The target is a SnoaL-like domain-containing protein from Actinomycetes, possibly a single domain of it: MSGPRRTARDLVTEALRLLLAKDMAGFAGLWAADGILEFPFAPADYPQRLVGRDAIADYLRDYPDHLDVRAITAQTVHDTTDPEVVIVEFEVAGEAVRTGRPYQVRYIAVVTAREGEIVHYRDYWSPLAAAEALGGLDELTASFAGGEPNA

The starting design is a 93-residue minibinder: SNFDAEAVYEALKLLSEEDLEKLENAVEILVEFWDAAESPELQESFRQQAFDTFRFFLPSLSEEELEEMAEIFAEDQQAFKEELRGLIERVRQ

The site has a helical side, formed by target residues T13, L16, R17, L20 and A21, and a strand side, formed by R70 to A74 and A93, with the loop residue G94 alongside. The binder covers it with helix 2 (K22, N25, I29, F33) and helix 3 (F46, Q49, T53, F56, F57). Every structure and effect described here is computed, not measured. Each mutant is compared with the best design so far, called the parent.

What happens with A26->W, in the binder's helix 2? The change is predicted to destabilize the complex severely. The alanine only grazes target A71 and I72, and with tryptophan the binder cannot be placed reliably. There is probably no room for an indole where the helix lies so close to the strand. A26 stays.

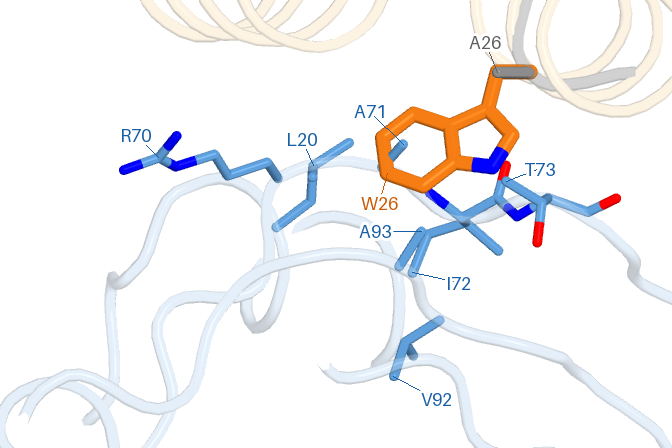
A26->W is overlaid on the parent's pose near target A71, I72 and T73, with the old side chain gray, the new one orange and target residues blue. In every panel, a dashed line is a polar contact in that particular model; the discussion ignores those that don't recur across predictions.

How does N25->S fare, one residue earlier? This mutant is expected to be a weaker binder. The asparagine hydrogen bonds to the backbone of target T73, whereas serine only brushes that residue. Serine can form hydrogen bonds too, but it is probably too short for this one, and the parent keeps N25.

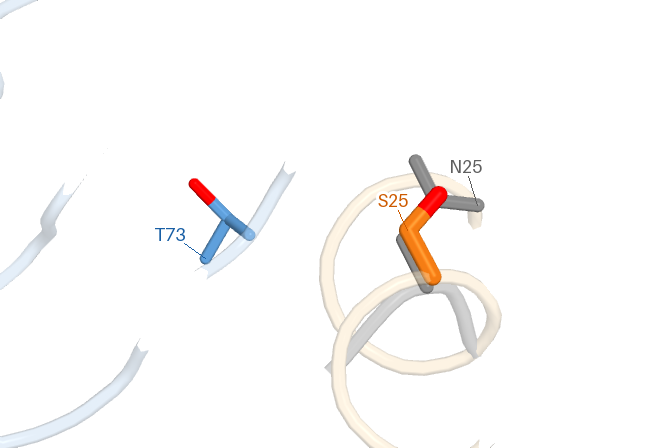
N25->S is shown beside target T73.

What does L42->Y do in helix 3? It is predicted to be tolerated, with no real gain or loss. The leucine hardly reaches target R17, while the tyrosine ring rests against it. More contact does not necessarily make a better design, and the change is not carried forward.

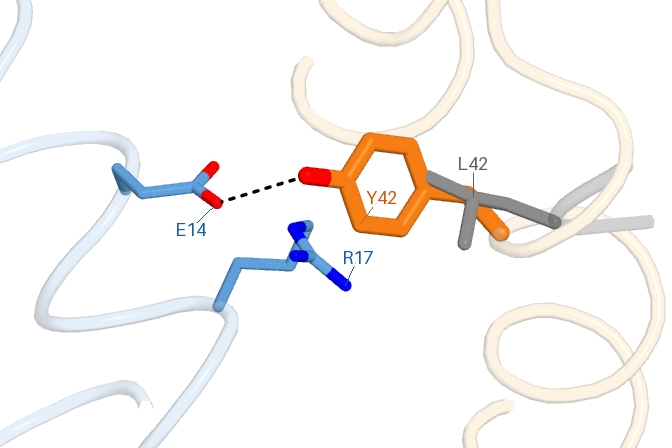
L42->Y is shown with target E14 and R17.

And F56->Y, farther along the same helix? The change is predicted to be advantageous. The ring still lies against target R70, A93 and G94, and the added hydroxyl hydrogen bonds to target Q104. The likely benefit is a polar contact gained without giving up any packing. This mutant becomes the parent.

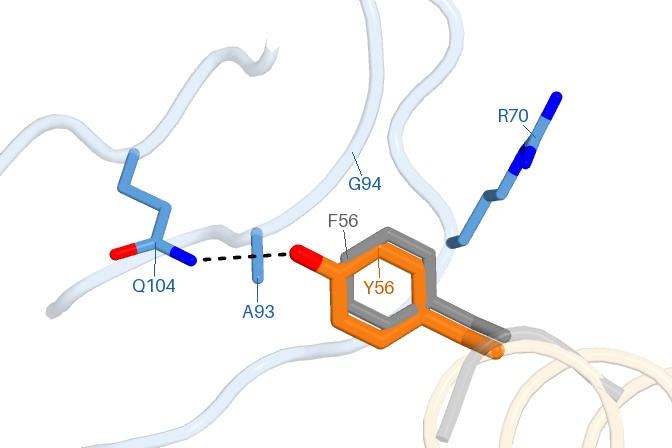
F56->Y is shown among target R70, A93, G94 and Q104.

What follows from F33->S + F57->H? Together they are predicted to be highly damaging. In the parent, F33 nestles among target T13, L16, R17, L20 and I72, and F57 leans on target T73. The mutant has no dependable bound arrangement and is dropped. Replacing two hydrophobic rings with polar groups plausibly removes much of the buried surface, though this pair alone cannot apportion the blame.

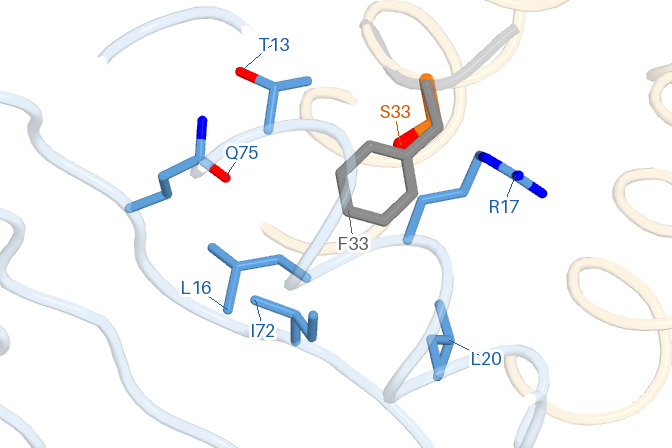
F33->S is overlaid on the parent's pose among target T13, L16, R17, L20 and I72.

Does I29->V make a difference? Binding is predicted to stay about the same. Valine, one carbon smaller, keeps the contacts with target I72 and A74 but loses Q75. Elsewhere, binder N25, T53 and Y56 lose their hydrogen bonds, while Q49 gains one to the backbone of target R17, and A26 and F57 settle against target T73 and A71, respectively. These shifts may cancel out. The parent retains I29.

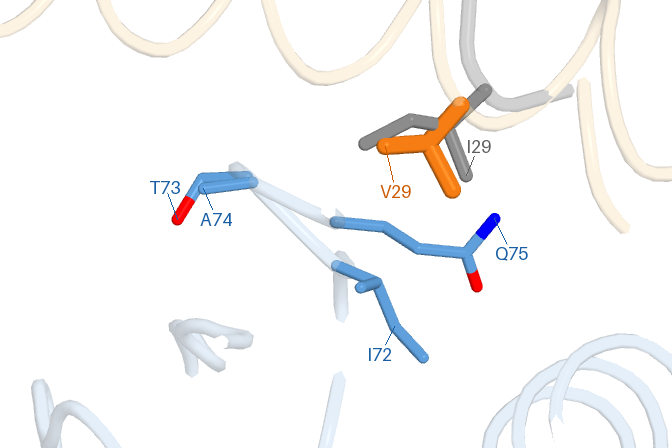
I29->V is shown against target I72, T73, A74 and Q75.

What is the effect of F57->V? It is predicted to destabilize the complex. The phenylalanine covers target T73, but valine makes no lasting contact with the target, and binder K22 and Y56 both lose hydrogen bonds to target Q104. The ring may therefore help position its neighbours as well as supply packing. F57 stays.

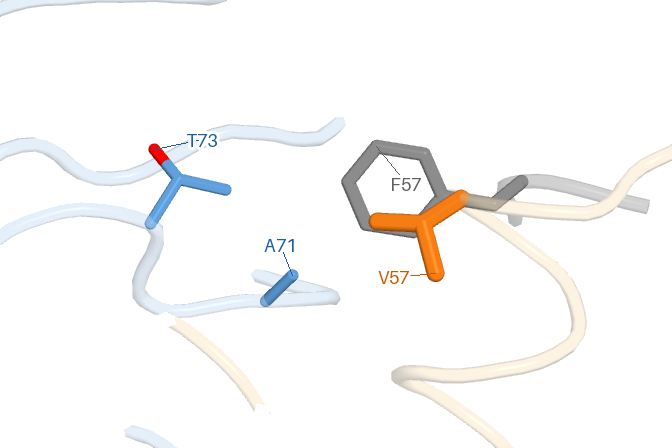
F57->V is shown with target A71 and T73.

How about L30->V, back in helix 2? The mutant is expected to be a much weaker binder. The leucine only skims target L20, yet with valine no reliable complex emerges. So light a contact does not explain so large an effect, although L30 may support the binder's own helix packing. The change is discarded.

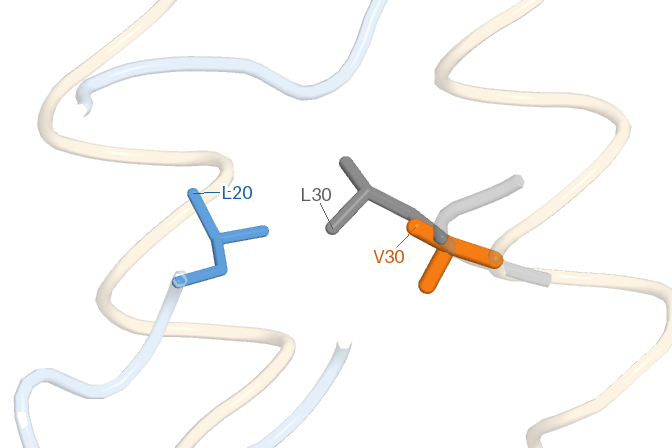
L30->V is overlaid on the parent's pose beside target L20.

What if the change is L30->I? This one is predicted to be tolerated, leaving the design about level with the parent. Isoleucine skims target L20 just as leucine does. Because isoleucine and valine both branch at the beta carbon, valine's trouble seems to be its smaller size more than its branching. L30 remains.

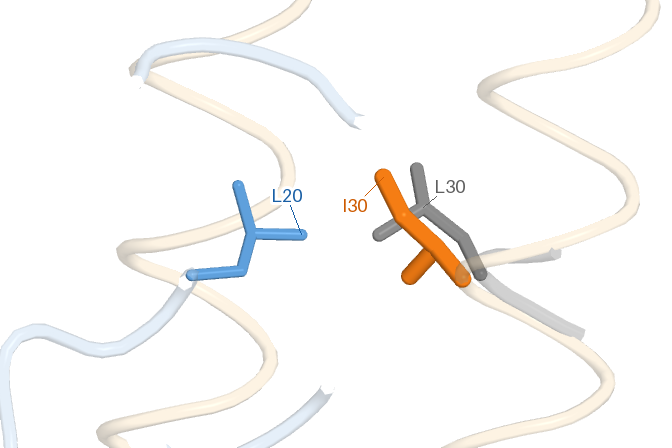
L30->I is shown beside target L20.

Where does N25->H leave the design? The change is predicted to be damaging. Histidine makes only glancing contact with target T73, and the hydrogen bond to its backbone is gone. Since both a smaller and a larger polar residue lose this bond, the reach and geometry of the asparagine amide appear to matter, and N25 is kept.

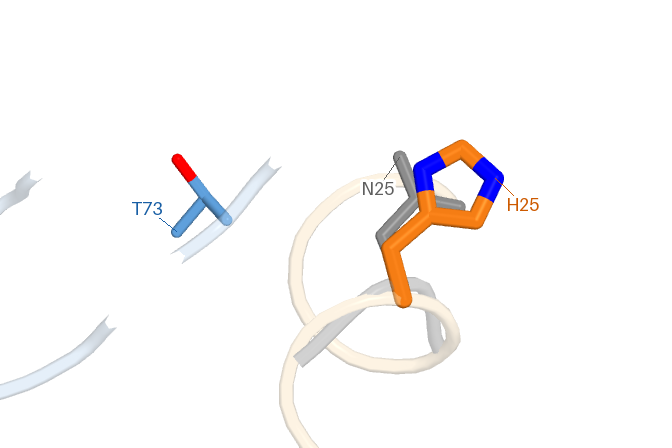
N25->H is shown next to target T73.

What comes of T53->D, in helix 3? It is predicted to destabilize the complex greatly. The threonine hydrogen bonds to the backbone of target R70, and the mutant finds no convincing position on the target. Aspartate cannot normally donate a hydrogen bond as a hydroxyl does, and burying its charge against the strand is probably costly. T53 stays.

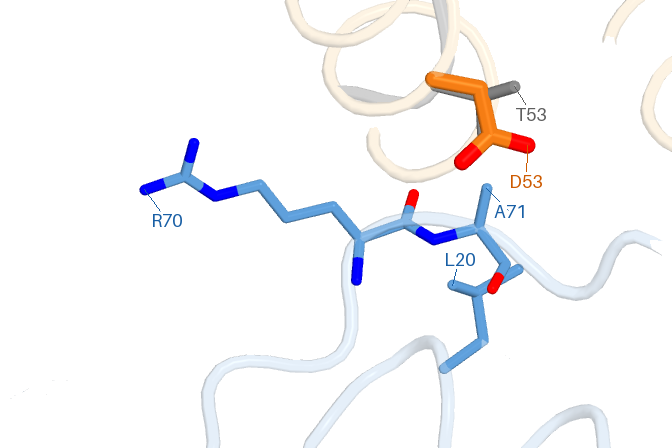
T53->D is overlaid on the parent's pose near target L20, R70 and A71.

How does the pair L42->E + F46->V compare? This mutant is expected to be a much stronger binder, and it becomes the parent. Glutamate lies against target R17, which leucine hardly reaches, and valine keeps the contact that F46 makes with the same arginine. Binder Q49 also gains a hydrogen bond to the backbone of R17. A negative charge may suit the arginine despite the like charge of target E14 nearby, and the smaller valine may let the helix sit closer. Neither change is tested alone, so the credit belongs to the pair.

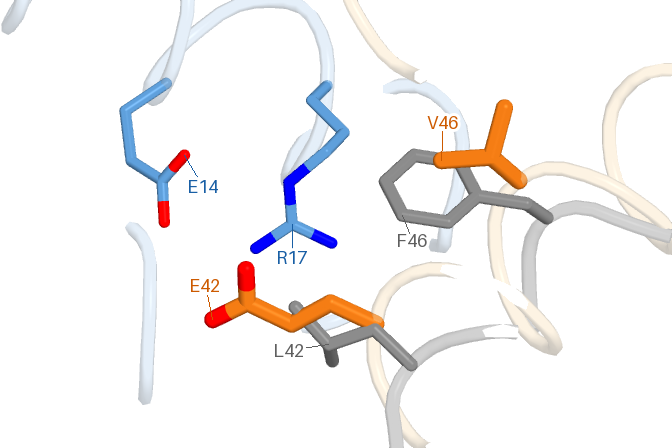
L42->E + F46->V is shown with target E14 and R17.

What about K22->N + F33->W? The combination is predicted to be severely damaging and is set aside. Asparagine still touches target T73 but lacks the lysine's hydrogen bond to target Q104. Tryptophan keeps the packing with target L16, R17, L20 and I72 and bonds to the backbone of T13. However, binder T53 loses its bond to target R70, and Y56 leaves target G94. The larger ring may lever the binder out of position, but its effect cannot be separated from that of losing the lysine.

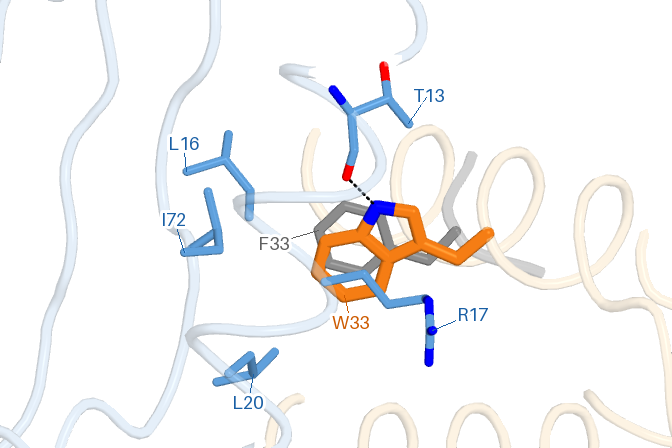
F33->W is shown among target T13, L16, R17, L20 and I72.

What does F33->A do on its own? A far weaker binder is expected. Of the phenylalanine's contacts with target T13, L16, R17, L20 and I72, alanine keeps only R17. A methyl group presumably leaves the largely hydrophobic hollow between helix and strand empty. The parent keeps F33.

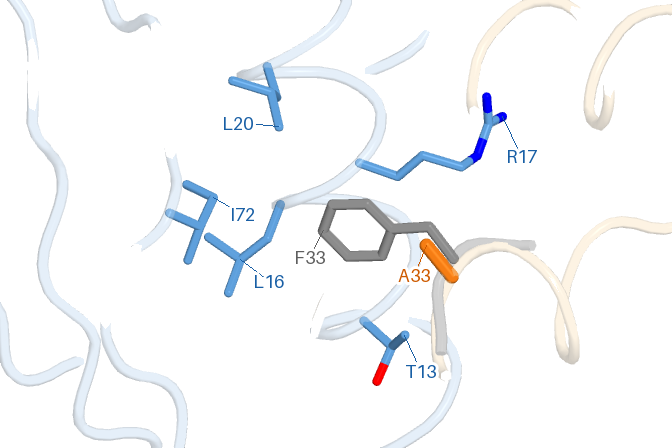
F33->A is shown with target T13, L16, R17, L20 and I72.

Does E71->D, in the binder's helix 4, alter anything? It is predicted to be essentially neutral. Neither side chain makes a lasting contact with the target, and the charge is conserved, so the interface probably has little to respond to. The change is not adopted.

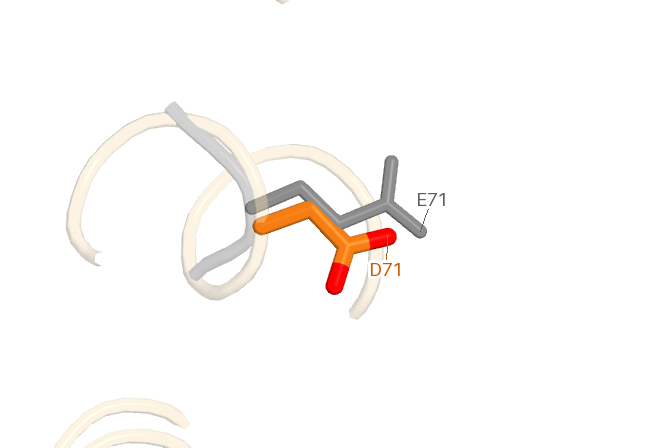
E71->D is shown with no target residue close enough to draw.

How does F33->S behave as a single change? It is predicted to destabilize the complex sharply. Like alanine, serine touches only target R17, and binder Q49 also loses its bond to that residue's backbone. This suggests that losing F33 could be enough to explain the earlier result with F57->H, although the parent differs. F33 stays.

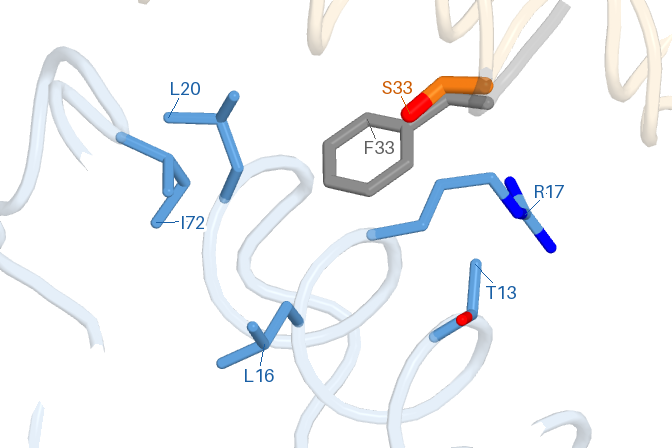
F33->S is shown amid target T13, L16, R17, L20 and I72.

What results from A36->G + F57->L? The mutant is expected to be a weaker binder and is not kept. Glycine gives up the alanine's faint contact with target T13, while leucine still rests on target T73. Glycine may loosen helix 2, or leucine may cover the strand less well than a flat ring. The contacts do not settle which.

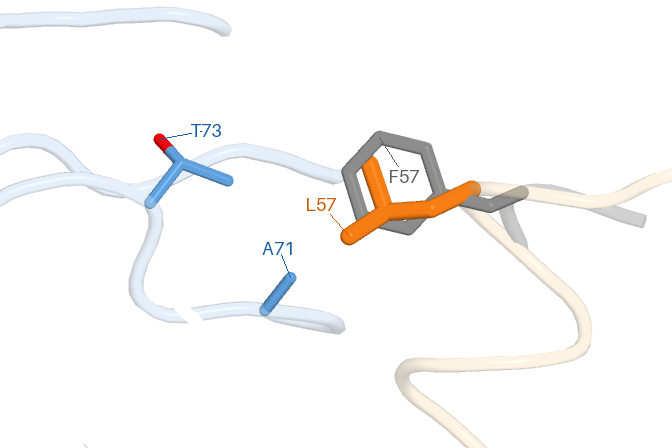
F57->L is shown beside target A71 and T73.

And what does Q49->S do in helix 3? It is predicted to stabilize the complex, and it is carried forward. Glutamine bonds to the backbone of target R17 and touches L20 and A21, whereas serine keeps only the contact with L20. The contacts alone do not explain the gain. Perhaps a short side chain fits more easily here and gives up less freedom on binding.

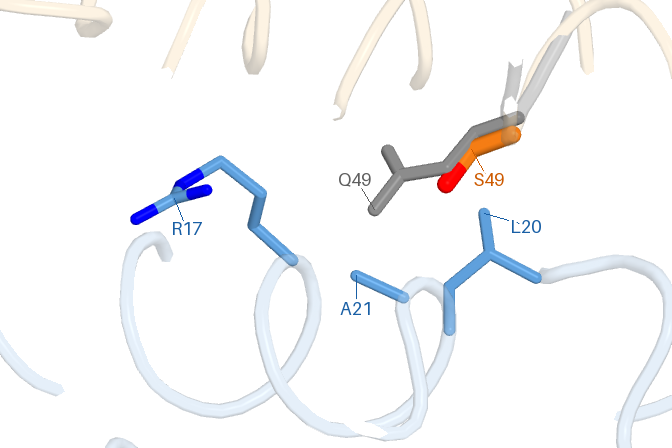
Q49->S is shown with target R17, L20 and A21.

The best design overall carries L42->E + F46->V + Q49->S + F56->Y. Its interface is modelled with confidence, and it is expected to be a much stronger binder than the start. Its sequence is: SNFDAEAVYEALKLLSEEDLEKLENAVEILVEFWDAAESPEEQESVRQSAFDTFRYFLPSLSEEELEEMAEIFAEDQQAFKEELRGLIERVRQ

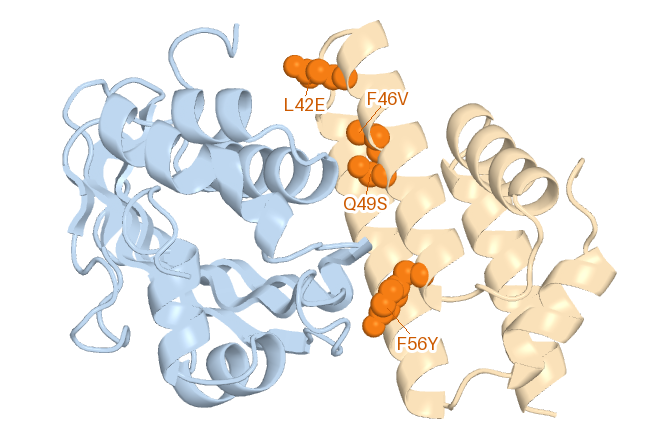
The whole final complex is shown with the target pale blue, the binder pale orange and the side chains that differ from the start as orange spheres.

Against this target, the predictions favor a phenylalanine at binder position 33, filling the hollow lined by target T13, L16, R17, L20 and I72. Alanine and serine are very costly there, and tryptophan, seen only alongside another change, shows no sign of helping. Nearby on helix 2, they favor a small residue at 26, isoleucine or valine at 29, and leucine or isoleucine at 30.

Along the target's strands, the preferred arrangement combines hydrogen bonds with aromatic packing. Binder N25 and T53 bond to the backbones of target T73 and R70, F57 covers target T73, and Y56 both packs and bonds to target Q104. In the final model, binder K22 also bonds to target Q104, and E32 to target Q75.

Facing the target's helix, the predictions favor glutamate at binder position 42 together with valine at 46, and a small serine at 49. In the final model, that glutamate forms a salt bridge with target R17. The binder changes they argue against are bulk at 26, smaller side chains at 30, 33 or 57, serine or histidine at 25, and aspartate at 53.